Designing an antibody Fv against the sulfur acceptor protein CsdE

The target, CsdE from Gammaproteobacteria: MTELNRNAIQAQLKACTSKEATFKELVSLSKQLERLTDAEKIEENKVKGCESAVWLIERQENGVCSFKADSDAKLMRGVLMVILSLANGHSKAELQATDLAAELNEFNLSSYLTSSRTNGILGILQQIQT

The starting Fv: VH: EVQLVESGGGLVQPGGSLKLSCAASGFTFSNYYMNWVRQAPGKGLEWVARINLKKYGGDTYYADSVKDRFTISRDDSKNTAYLQMNNLKTEDTAVYYCARIDGGDSDAFDYWGQGTLVTVSS VL: QTVVTQEPSLTVSPGGTVTLTCGSSTGAITDKHVVNWVQQKPGQAPRGLIGSNGQKLSGTPARFSGSLLGGKAALTLSGVQPEDEAEYYCLLYYRRTWVFGGGTKLTVL

This is the structural model for those sequences.
Amino acid sequence: MTELNRNAIQAQLKACTSKEATFKELVSLSKQLERLTDAEKIEENKVKGCESAVWLIERQENGVCSFKADSDAKLMRGVLMVILSLANGHSKAELQATDLAAELNEFNLSSYLTSSRTNGILGILQQIQT
Amino acid sequence: EVQLVESGGGLVQPGGSLKLSCAASGFTFSNYYMNWVRQAPGKGLEWVARINLKKYGGDTYYADSVKDRFTISRDDSKNTAYLQMNNLKTEDTAVYYCARIDGGDSDAFDYWGQGTLVTVSS
Amino acid sequence: QTVVTQEPSLTVSPGGTVTLTCGSSTGAITDKHVVNWVQQKPGQAPRGLIGSNGQKLSGTPARFSGSLLGGKAALTLSGVQPEDEAEYYCLLYYRRTWVFGGGTKLTVL
Repeated sequence: MTELNRNAIQAQLKACTSKEATFKELVSLSKQLERLTDAEKIEENKVKGCESAVWLIERQENGVCSFKADSDAKLMRGVLMVILSLANGHSKAELQATDLAAELNEFNLSSYLTSSRTNGILGILQQIQT
Repeated sequence: EVQLVESGGGLVQPGGSLKLSCAASGFTFSNYYMNWVRQAPGKGLEWVARINLKKYGGDTYYADSVKDRFTISRDDSKNTAYLQMNNLKTEDTAVYYCARIDGGDSDAFDYWGQGTLVTVSS
Repeated sequence: QTVVTQEPSLTVSPGGTVTLTCGSSTGAITDKHVVNWVQQKPGQAPRGLIGSNGQKLSGTPARFSGSLLGGKAALTLSGVQPEDEAEYYCLLYYRRTWVFGGGTKLTVL
């Protein structure tokens, strides 16, 4: 079973010193993302405002949130791994009490973030917190 | 019937090391965050460390006062959480409690152990 | 760094009403924060009382209630009993950690 480990992901991304290294690491992370089935990739699960298709599914077990996500875009799937590492294993109340955007900024992703990609990511984070 | 039992406390000299255990029973241990909280003699409570569920990466978080000296861990097969304490200082003298957080309705520290005393003195 | 502030001590007569408060150095406490209240009697382990959004834990007496008051978290005891004499801690979830207040010593005279 693949485990999301925020500390390991953050260390790997912070070690990147170039745009190319960052993109290579995001591609590596994208390969670890558990993909959604076609039955899960429905309009109800789509996140608004993303340039690429992004789907997000929330489940709760014993008050703890567990999210699954997917995208048609490879680099976005890498970013989704980062986002899931921040969100999974926490209660909704904890997530609502956390500035997820500020935490995401600690992952050295500025070379990936255009204004349109930033807007899409904020939509994903807002939906996680809703 | 939820029980948390701490052990491993004792007397240690400054600069020494000690490993605490928290044995859990009466609940599905792997589904809960585990925390350590300490209380110096005559003082208030201080949160020390937290470990998340292994199935969500097992991320760890620490108070600034213990960061880089203490390591929280868990062994879900033994229903046990641990606190490895290195480079101990006299200000680390305290009763150490383990505690569970209820992620369901309350997000609260709902069950606490009885504590184990750590004394750091020459 | 966050400091959580509580009254150091309060006194109340049996049957009276008292409100303990909990403030944060980072700003007003709102319904988007996670606040807990914990009781500790002398010589005993701490005991959880109130969780997020004022939810009472199992076994918390009805006379205890948690709320927000003027940008602070508040614990109100109505009809105080002698056995309520204890130290009461609030704690605030902050950036993946927990921060305890200094505690309020409640004396019942």

The site centers on target residues 85–103, where a loop bearing N88, G89, H90 and S91 leads into a helix bearing A93, E94 and A97. The target's N-terminal residues and its N62–S66 stretch complete the surface. Antibody residues are marked HC (heavy chain) or LC (light chain) and numbered sequentially along each chain; unmarked residues belong to CsdE. All structures and binding effects here are computed, not measured.

At the start, HC Y56 lies against V64, S66, N88 and G89, and HC R50 forms a salt bridge with E94, while the light chain meets the helix and its surroundings. Each step mutates the template, meaning the best design so far.

1. Is predicted binding to CsdE worse or better with LC V34E? Far worse, so the template stays. The valine, in CDR-L1, rests against A93, whereas the variant has no reliable bound position. Glutamate probably suits this spot poorly because it brings a negative charge up to a methyl group and close to acidic E94.

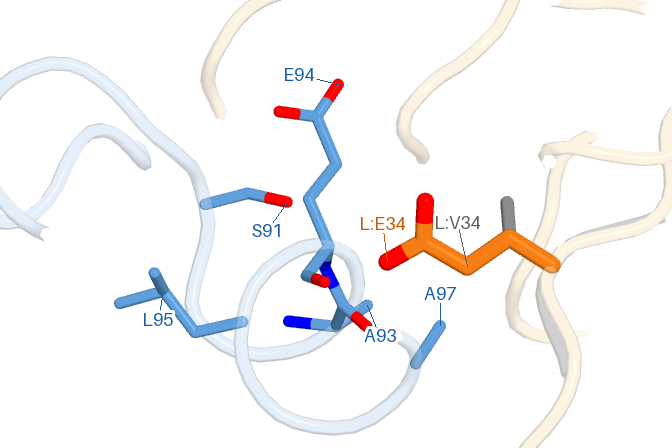
LC V34E overlaid on the template's pose near A93, E94 and A97, with the old side chain gray, the new one orange and target residues blue. The close-ups each come from a single predicted structure, whose polar contacts are dashed; the text goes by what most predictions agree on, which may be fewer bonds.

2. What is the expected outcome of LC R96S relative to the template? Predicted binding is much impaired, and the arginine stays. From CDR-L3 it hydrogen-bonds to H90 and the L86 backbone, leans on H90 and forms a salt bridge with E103, despite the like charge of nearby R6. The variant cannot be placed with confidence, presumably because serine is too short for these partners and has no charge to offer E103.

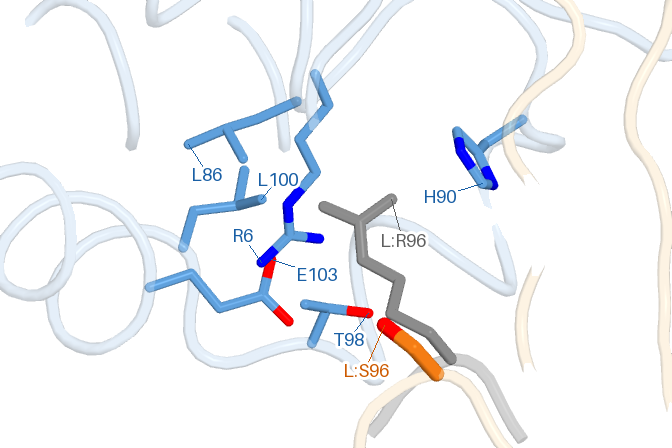
LC R96S on the template's pose, among R6, L86, H90 and E103.

3. Would you keep or drop a variant combining LC V34I and LC Y93E? Drop it; predicted binding suffers greatly. In the template, LC V34 touches A93 and LC Y93, in CDR-L3, lies against E94. The variant yields no trustworthy contacts. Repulsion between the new glutamate and E94 is a plausible cause, but this step cannot separate the mutations.

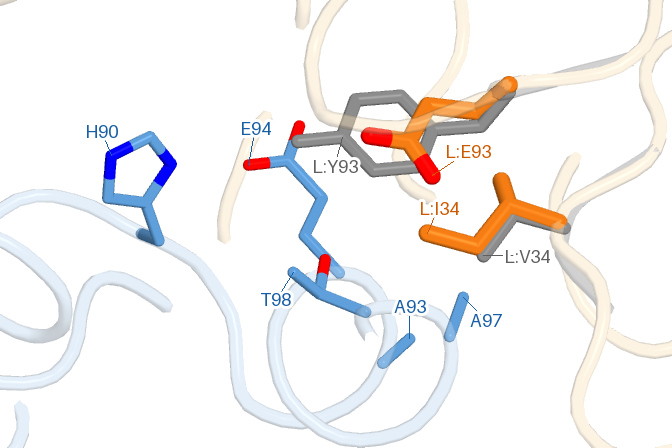
LC V34I and LC Y93E on the template's pose, beside A93, E94 and A97.

4. Is a variant with HC N52L and HC Y56Q expected to bind less well than the template? Yes, far weaker binding is predicted, and neither mutation is kept. Both sit in CDR-H2, where the asparagine only grazes N88, G89 and H90 while the tyrosine covers V64, S66, N88 and G89. No dependable complex emerges. Losing the broad ring may be the problem, although leucine beside a polar loop could also contribute.

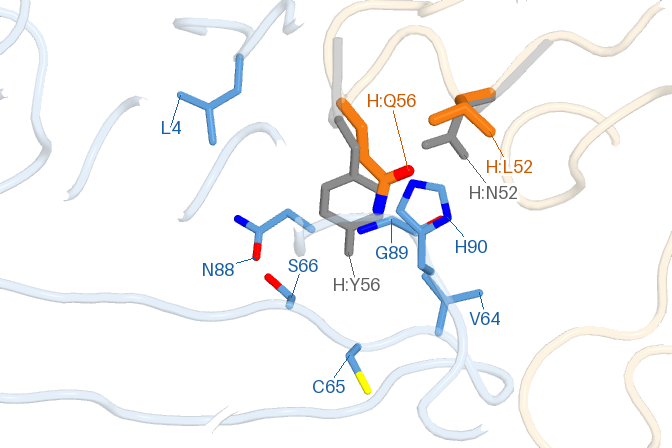
HC N52L and HC Y56Q on the template's pose, near V64, S66, N88, G89 and H90.

5. Is modelled binding worse or better with HC G104S? Better, and this variant becomes the template. This CDR-H3 position only brushes N62 and G63, both before and after, so the contacts do not explain the gain. Serine may restrict a loop that glycine leaves flexible.

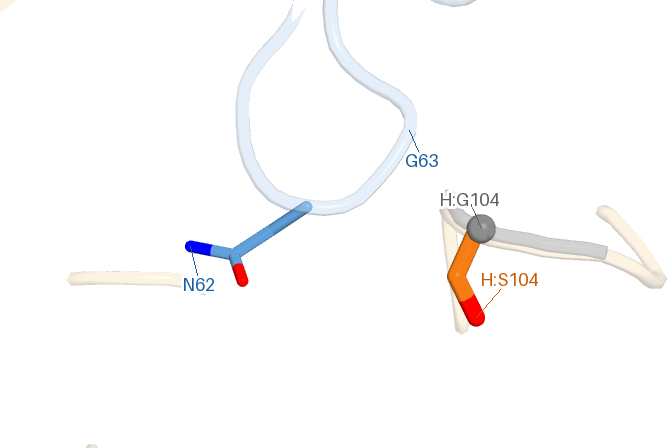
HC G104S beside N62 and G63.

6. What outcome is expected from HC Y56N, LC Y93L and LC R96D together? Modelled binding is far poorer, so the template stands. The mutations remove the ring over V64, S66, N88 and G89, the ring against E94 and A97, and the arginine paired with E103. The new arrangement is uncertain. Aspartate could repel E103, but no single mutation can be blamed.

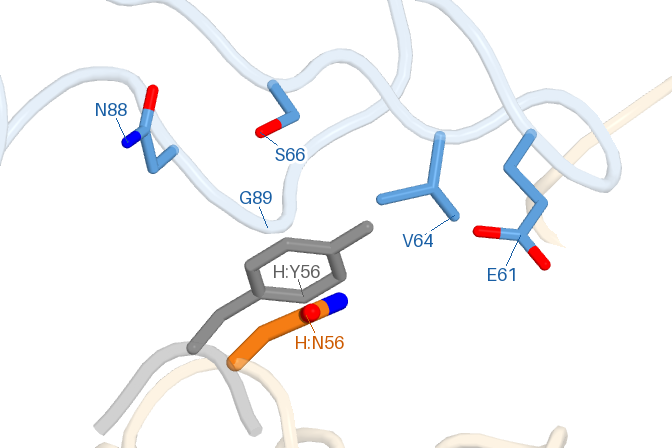
HC Y56N on the template's pose, near V64, S66, N88 and G89.

7. Would you keep LC Y93G or drop it? Drop it; computed binding falls sharply. The tyrosine lies across E94 and A97, and without it the Fv finds no convincing placement. This lone mutation suggests that the position needs bulk against the helix, though glycine may also loosen CDR-L3.

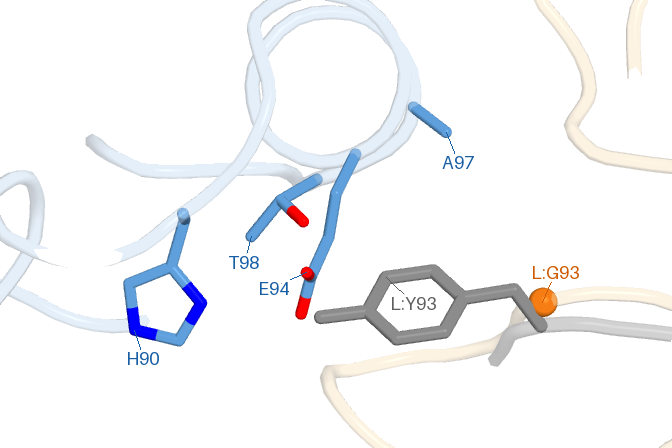
LC Y93G with H90, E94, A97 and T98.

8. Is LC R96S expected to weaken binding now that the template carries HC G104S? Yes, much weaker binding is predicted again, and the mutation is discarded. The arginine's links to L86, H90 and E103 give way to an unresolved complex. The altered heavy-chain loop apparently cannot compensate.

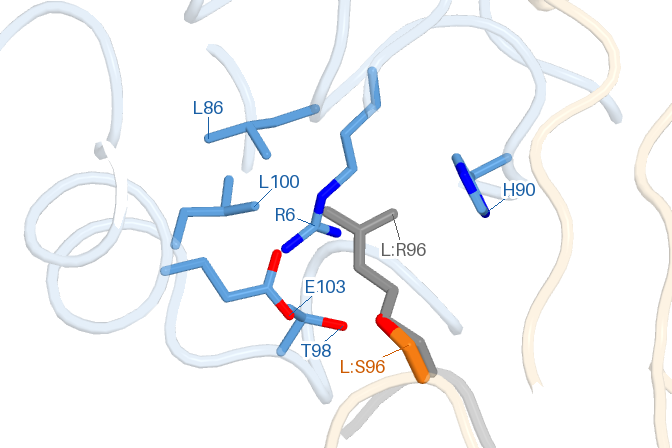
LC R96S on the template's pose, with L86, H90, T98 and E103.

9. Is predicted binding worse or better with HC D59V and LC R96V? Far worse; the template is unchanged. HC D59, in CDR-H2, touches R6 and hydrogen-bonds to its backbone, while LC R96 holds L86, H90 and E103. The variant's contacts are uncertain, but valine side chains can form neither hydrogen bonds nor salt bridges, so either loss could matter.

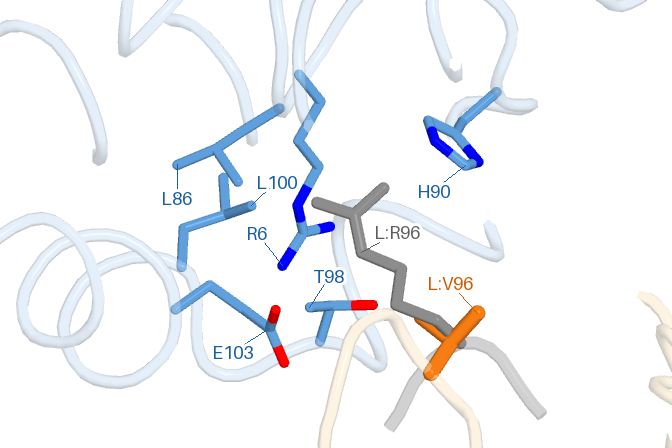
LC R96V among R6, L86, H90 and E103.

10. How are HC Y56T, HC D59Y and HC G103Y expected to fare together? Computed binding is severely impaired, and none is carried forward. They replace the ring beside S66 and N88, the aspartate at R6, and a CDR-H3 glycine that skims N62, G63 and S91. With no credible bound structure, lost contacts and crowding by the new tyrosines both remain possible.

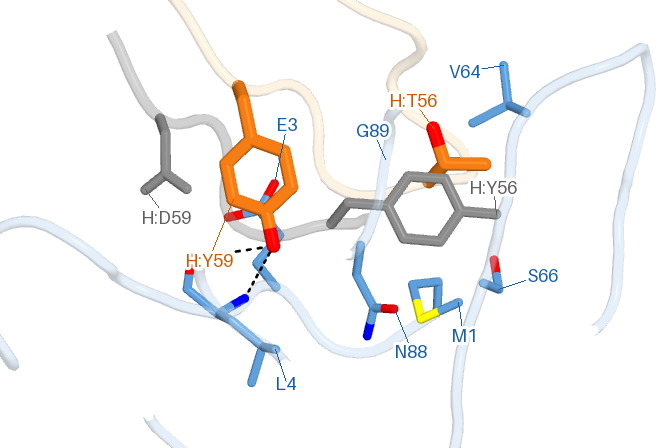
HC D59Y and HC Y56T near E3, L4, V64, S66 and N88.

11. Would you keep or drop HC G103M with LC Y93F? Keep them; predicted binding improves greatly, making this the template. Methionine settles against V64, where glycine offers no side chain. Phenylalanine retains contact with E94, though not A97, suggesting that the tyrosine hydroxyl is dispensable. Elsewhere, HC Y33 gains a hydrogen bond to E94, and LC R96 shifts its packing from H90 to T98. Covering hydrophobic V64 is an attractive explanation, but neither mutation is tested alone.

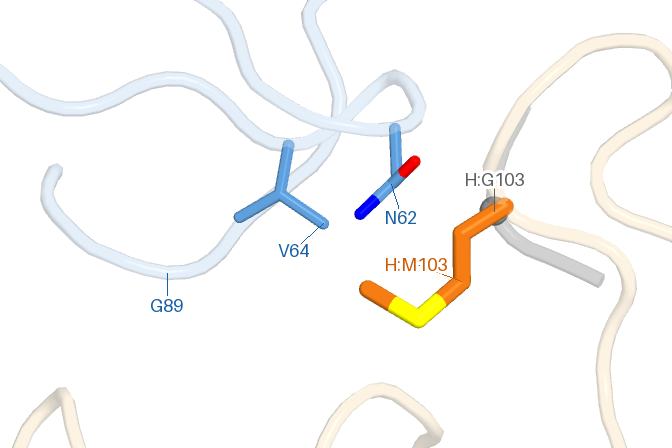
HC G103M with N62, V64 and G89.

12. Is a variant with HC Y56H, HC G57Y and HC D59N expected to bind less well than the template? Yes, far weaker binding is predicted, so the template holds. Histidine keeps S66 and G89 but loses V64 and N88. The new tyrosine meets E3 and N5 and hydrogen-bonds to N5, but lacks glycine's backbone bond to L4. Asparagine gives up the bond to R6 and hardly reaches the target. The salt bridge from HC R50 to E94 and the bond from HC Y33 to H90 also disappear, although LC R96 regains packing against H90. Together, these CDR-H2 mutations seem to unsettle the wider interface.

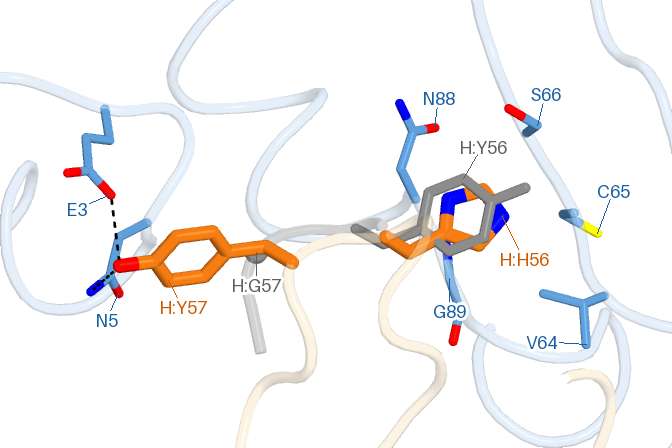
HC Y56H and HC G57Y near E3, N5, S66 and G89.

13. Is computed binding worse or better with HC N52D, LC D31T and LC V34I? Better, and all three enter the template. Isoleucine extends valine's contact with A93 to E94 and A97. HC D52 only grazes H90, and LC position 31 makes no lasting contact in either form. HC D59 gains packing and a hydrogen bond at N5, and framework residue HC Y61 bonds to R6. HC K55 no longer sits near like-charged R59, while HC Y33 loses packing at G89 and HC Y56 at V64. Fuller coverage of the helix may help, though the credit cannot be divided. The result also points toward LC Y93E as the likelier problem in step 3.

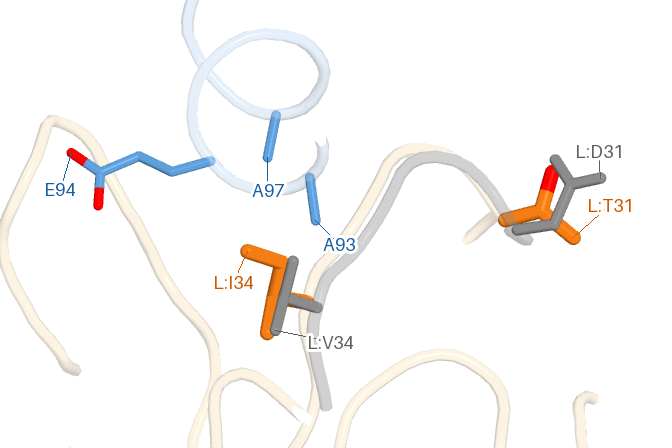
LC V34I and LC D31T with A93, E94 and A97.

14. What is the expected outcome of LC R96K? Predicted binding is much impaired, and arginine remains. In this template it forms salt bridges with E94 and E103, hydrogen-bonds to L86 and H90, and rests against T98. The lysine variant has no reliable placement. Positive charge alone thus seems insufficient: arginine's longer reach and flat guanidinium group probably let it serve several partners at once.

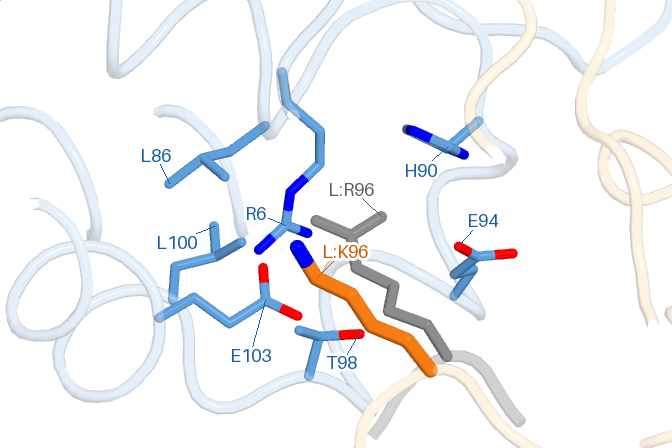
LC R96K on the template's pose, among L86, H90, E94 and E103.

15. Would you keep HC S106G or drop it? Either way; predicted binding hardly shifts, and the template keeps serine. That CDR-H3 serine has no stable target contact, and glycine merely brushes A93. HC M103 gains contact with S91, and HC D107 meets like-charged E94. Meanwhile, HC Y33 and LC R96 lose their polar links to E94, and HC Y61 its bond to R6. These changes may roughly cancel.

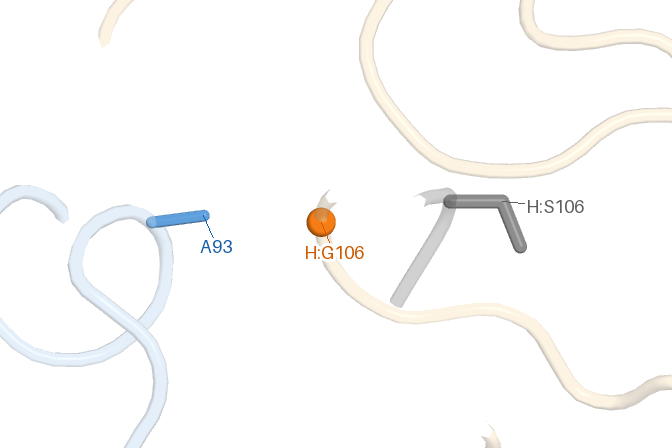
HC S106G beside A93.

The best design is the one from step 13, predicted to bind far better than the start and with a confidently modelled interface. It carries HC N52D, HC G103M, HC G104S, LC D31T, LC V34I and LC Y93F.

Its sequence: VH: EVQLVESGGGLVQPGGSLKLSCAASGFTFSNYYMNWVRQAPGKGLEWVARIDLKKYGGDTYYADSVKDRFTISRDDSKNTAYLQMNNLKTEDTAVYYCARIDMSDSDAFDYWGQGTLVTVSS VL: QTVVTQEPSLTVSPGGTVTLTCGSSTGAITTKHIVNWVQQKPGQAPRGLIGSNGQKLSGTPARFSGSLLGGKAALTLSGVQPEDEAEYYCLLFYRRTWVFGGGTKLTVL

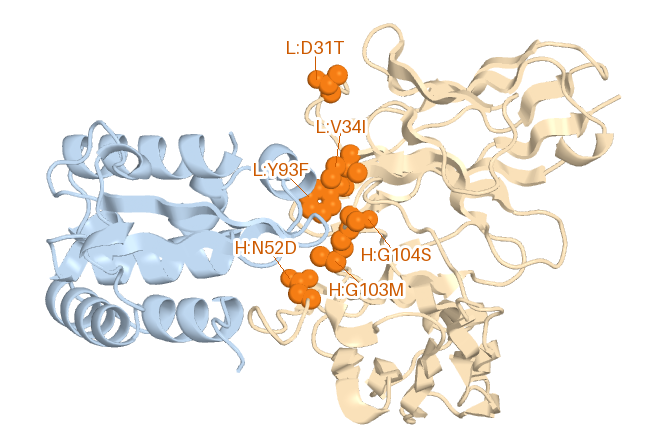
The whole final complex, with CsdE pale blue, the Fv pale orange and side chains that differ from the start as orange spheres.

What, then, does CsdE want from a binder? Most clearly, the predictions favor arginine at LC 96, reaching L86, H90, E94 and E103. Against the helix they favor an aromatic ring at LC 93 and a branched hydrophobic residue at LC 34. In CDR-H3 they favor serine at HC 104 and, with the credit shared, methionine at HC 103 against V64.

The best model also retains HC Y56 over S66, N88 and G89, with HC G57 and HC D59 along the target's N-terminal segment, although these are only ever mutated in combinations. HC Y33, HC R50, HC Y61 and HC D107 supply polar contacts whose importance is untested.

The predictions argue against replacing LC R96, even with lysine, stripping the ring from LC 93, placing acidic side chains near E94 at LC 34 and probably LC 93, and rebuilding the contacting residues of CDR-H2 all at once.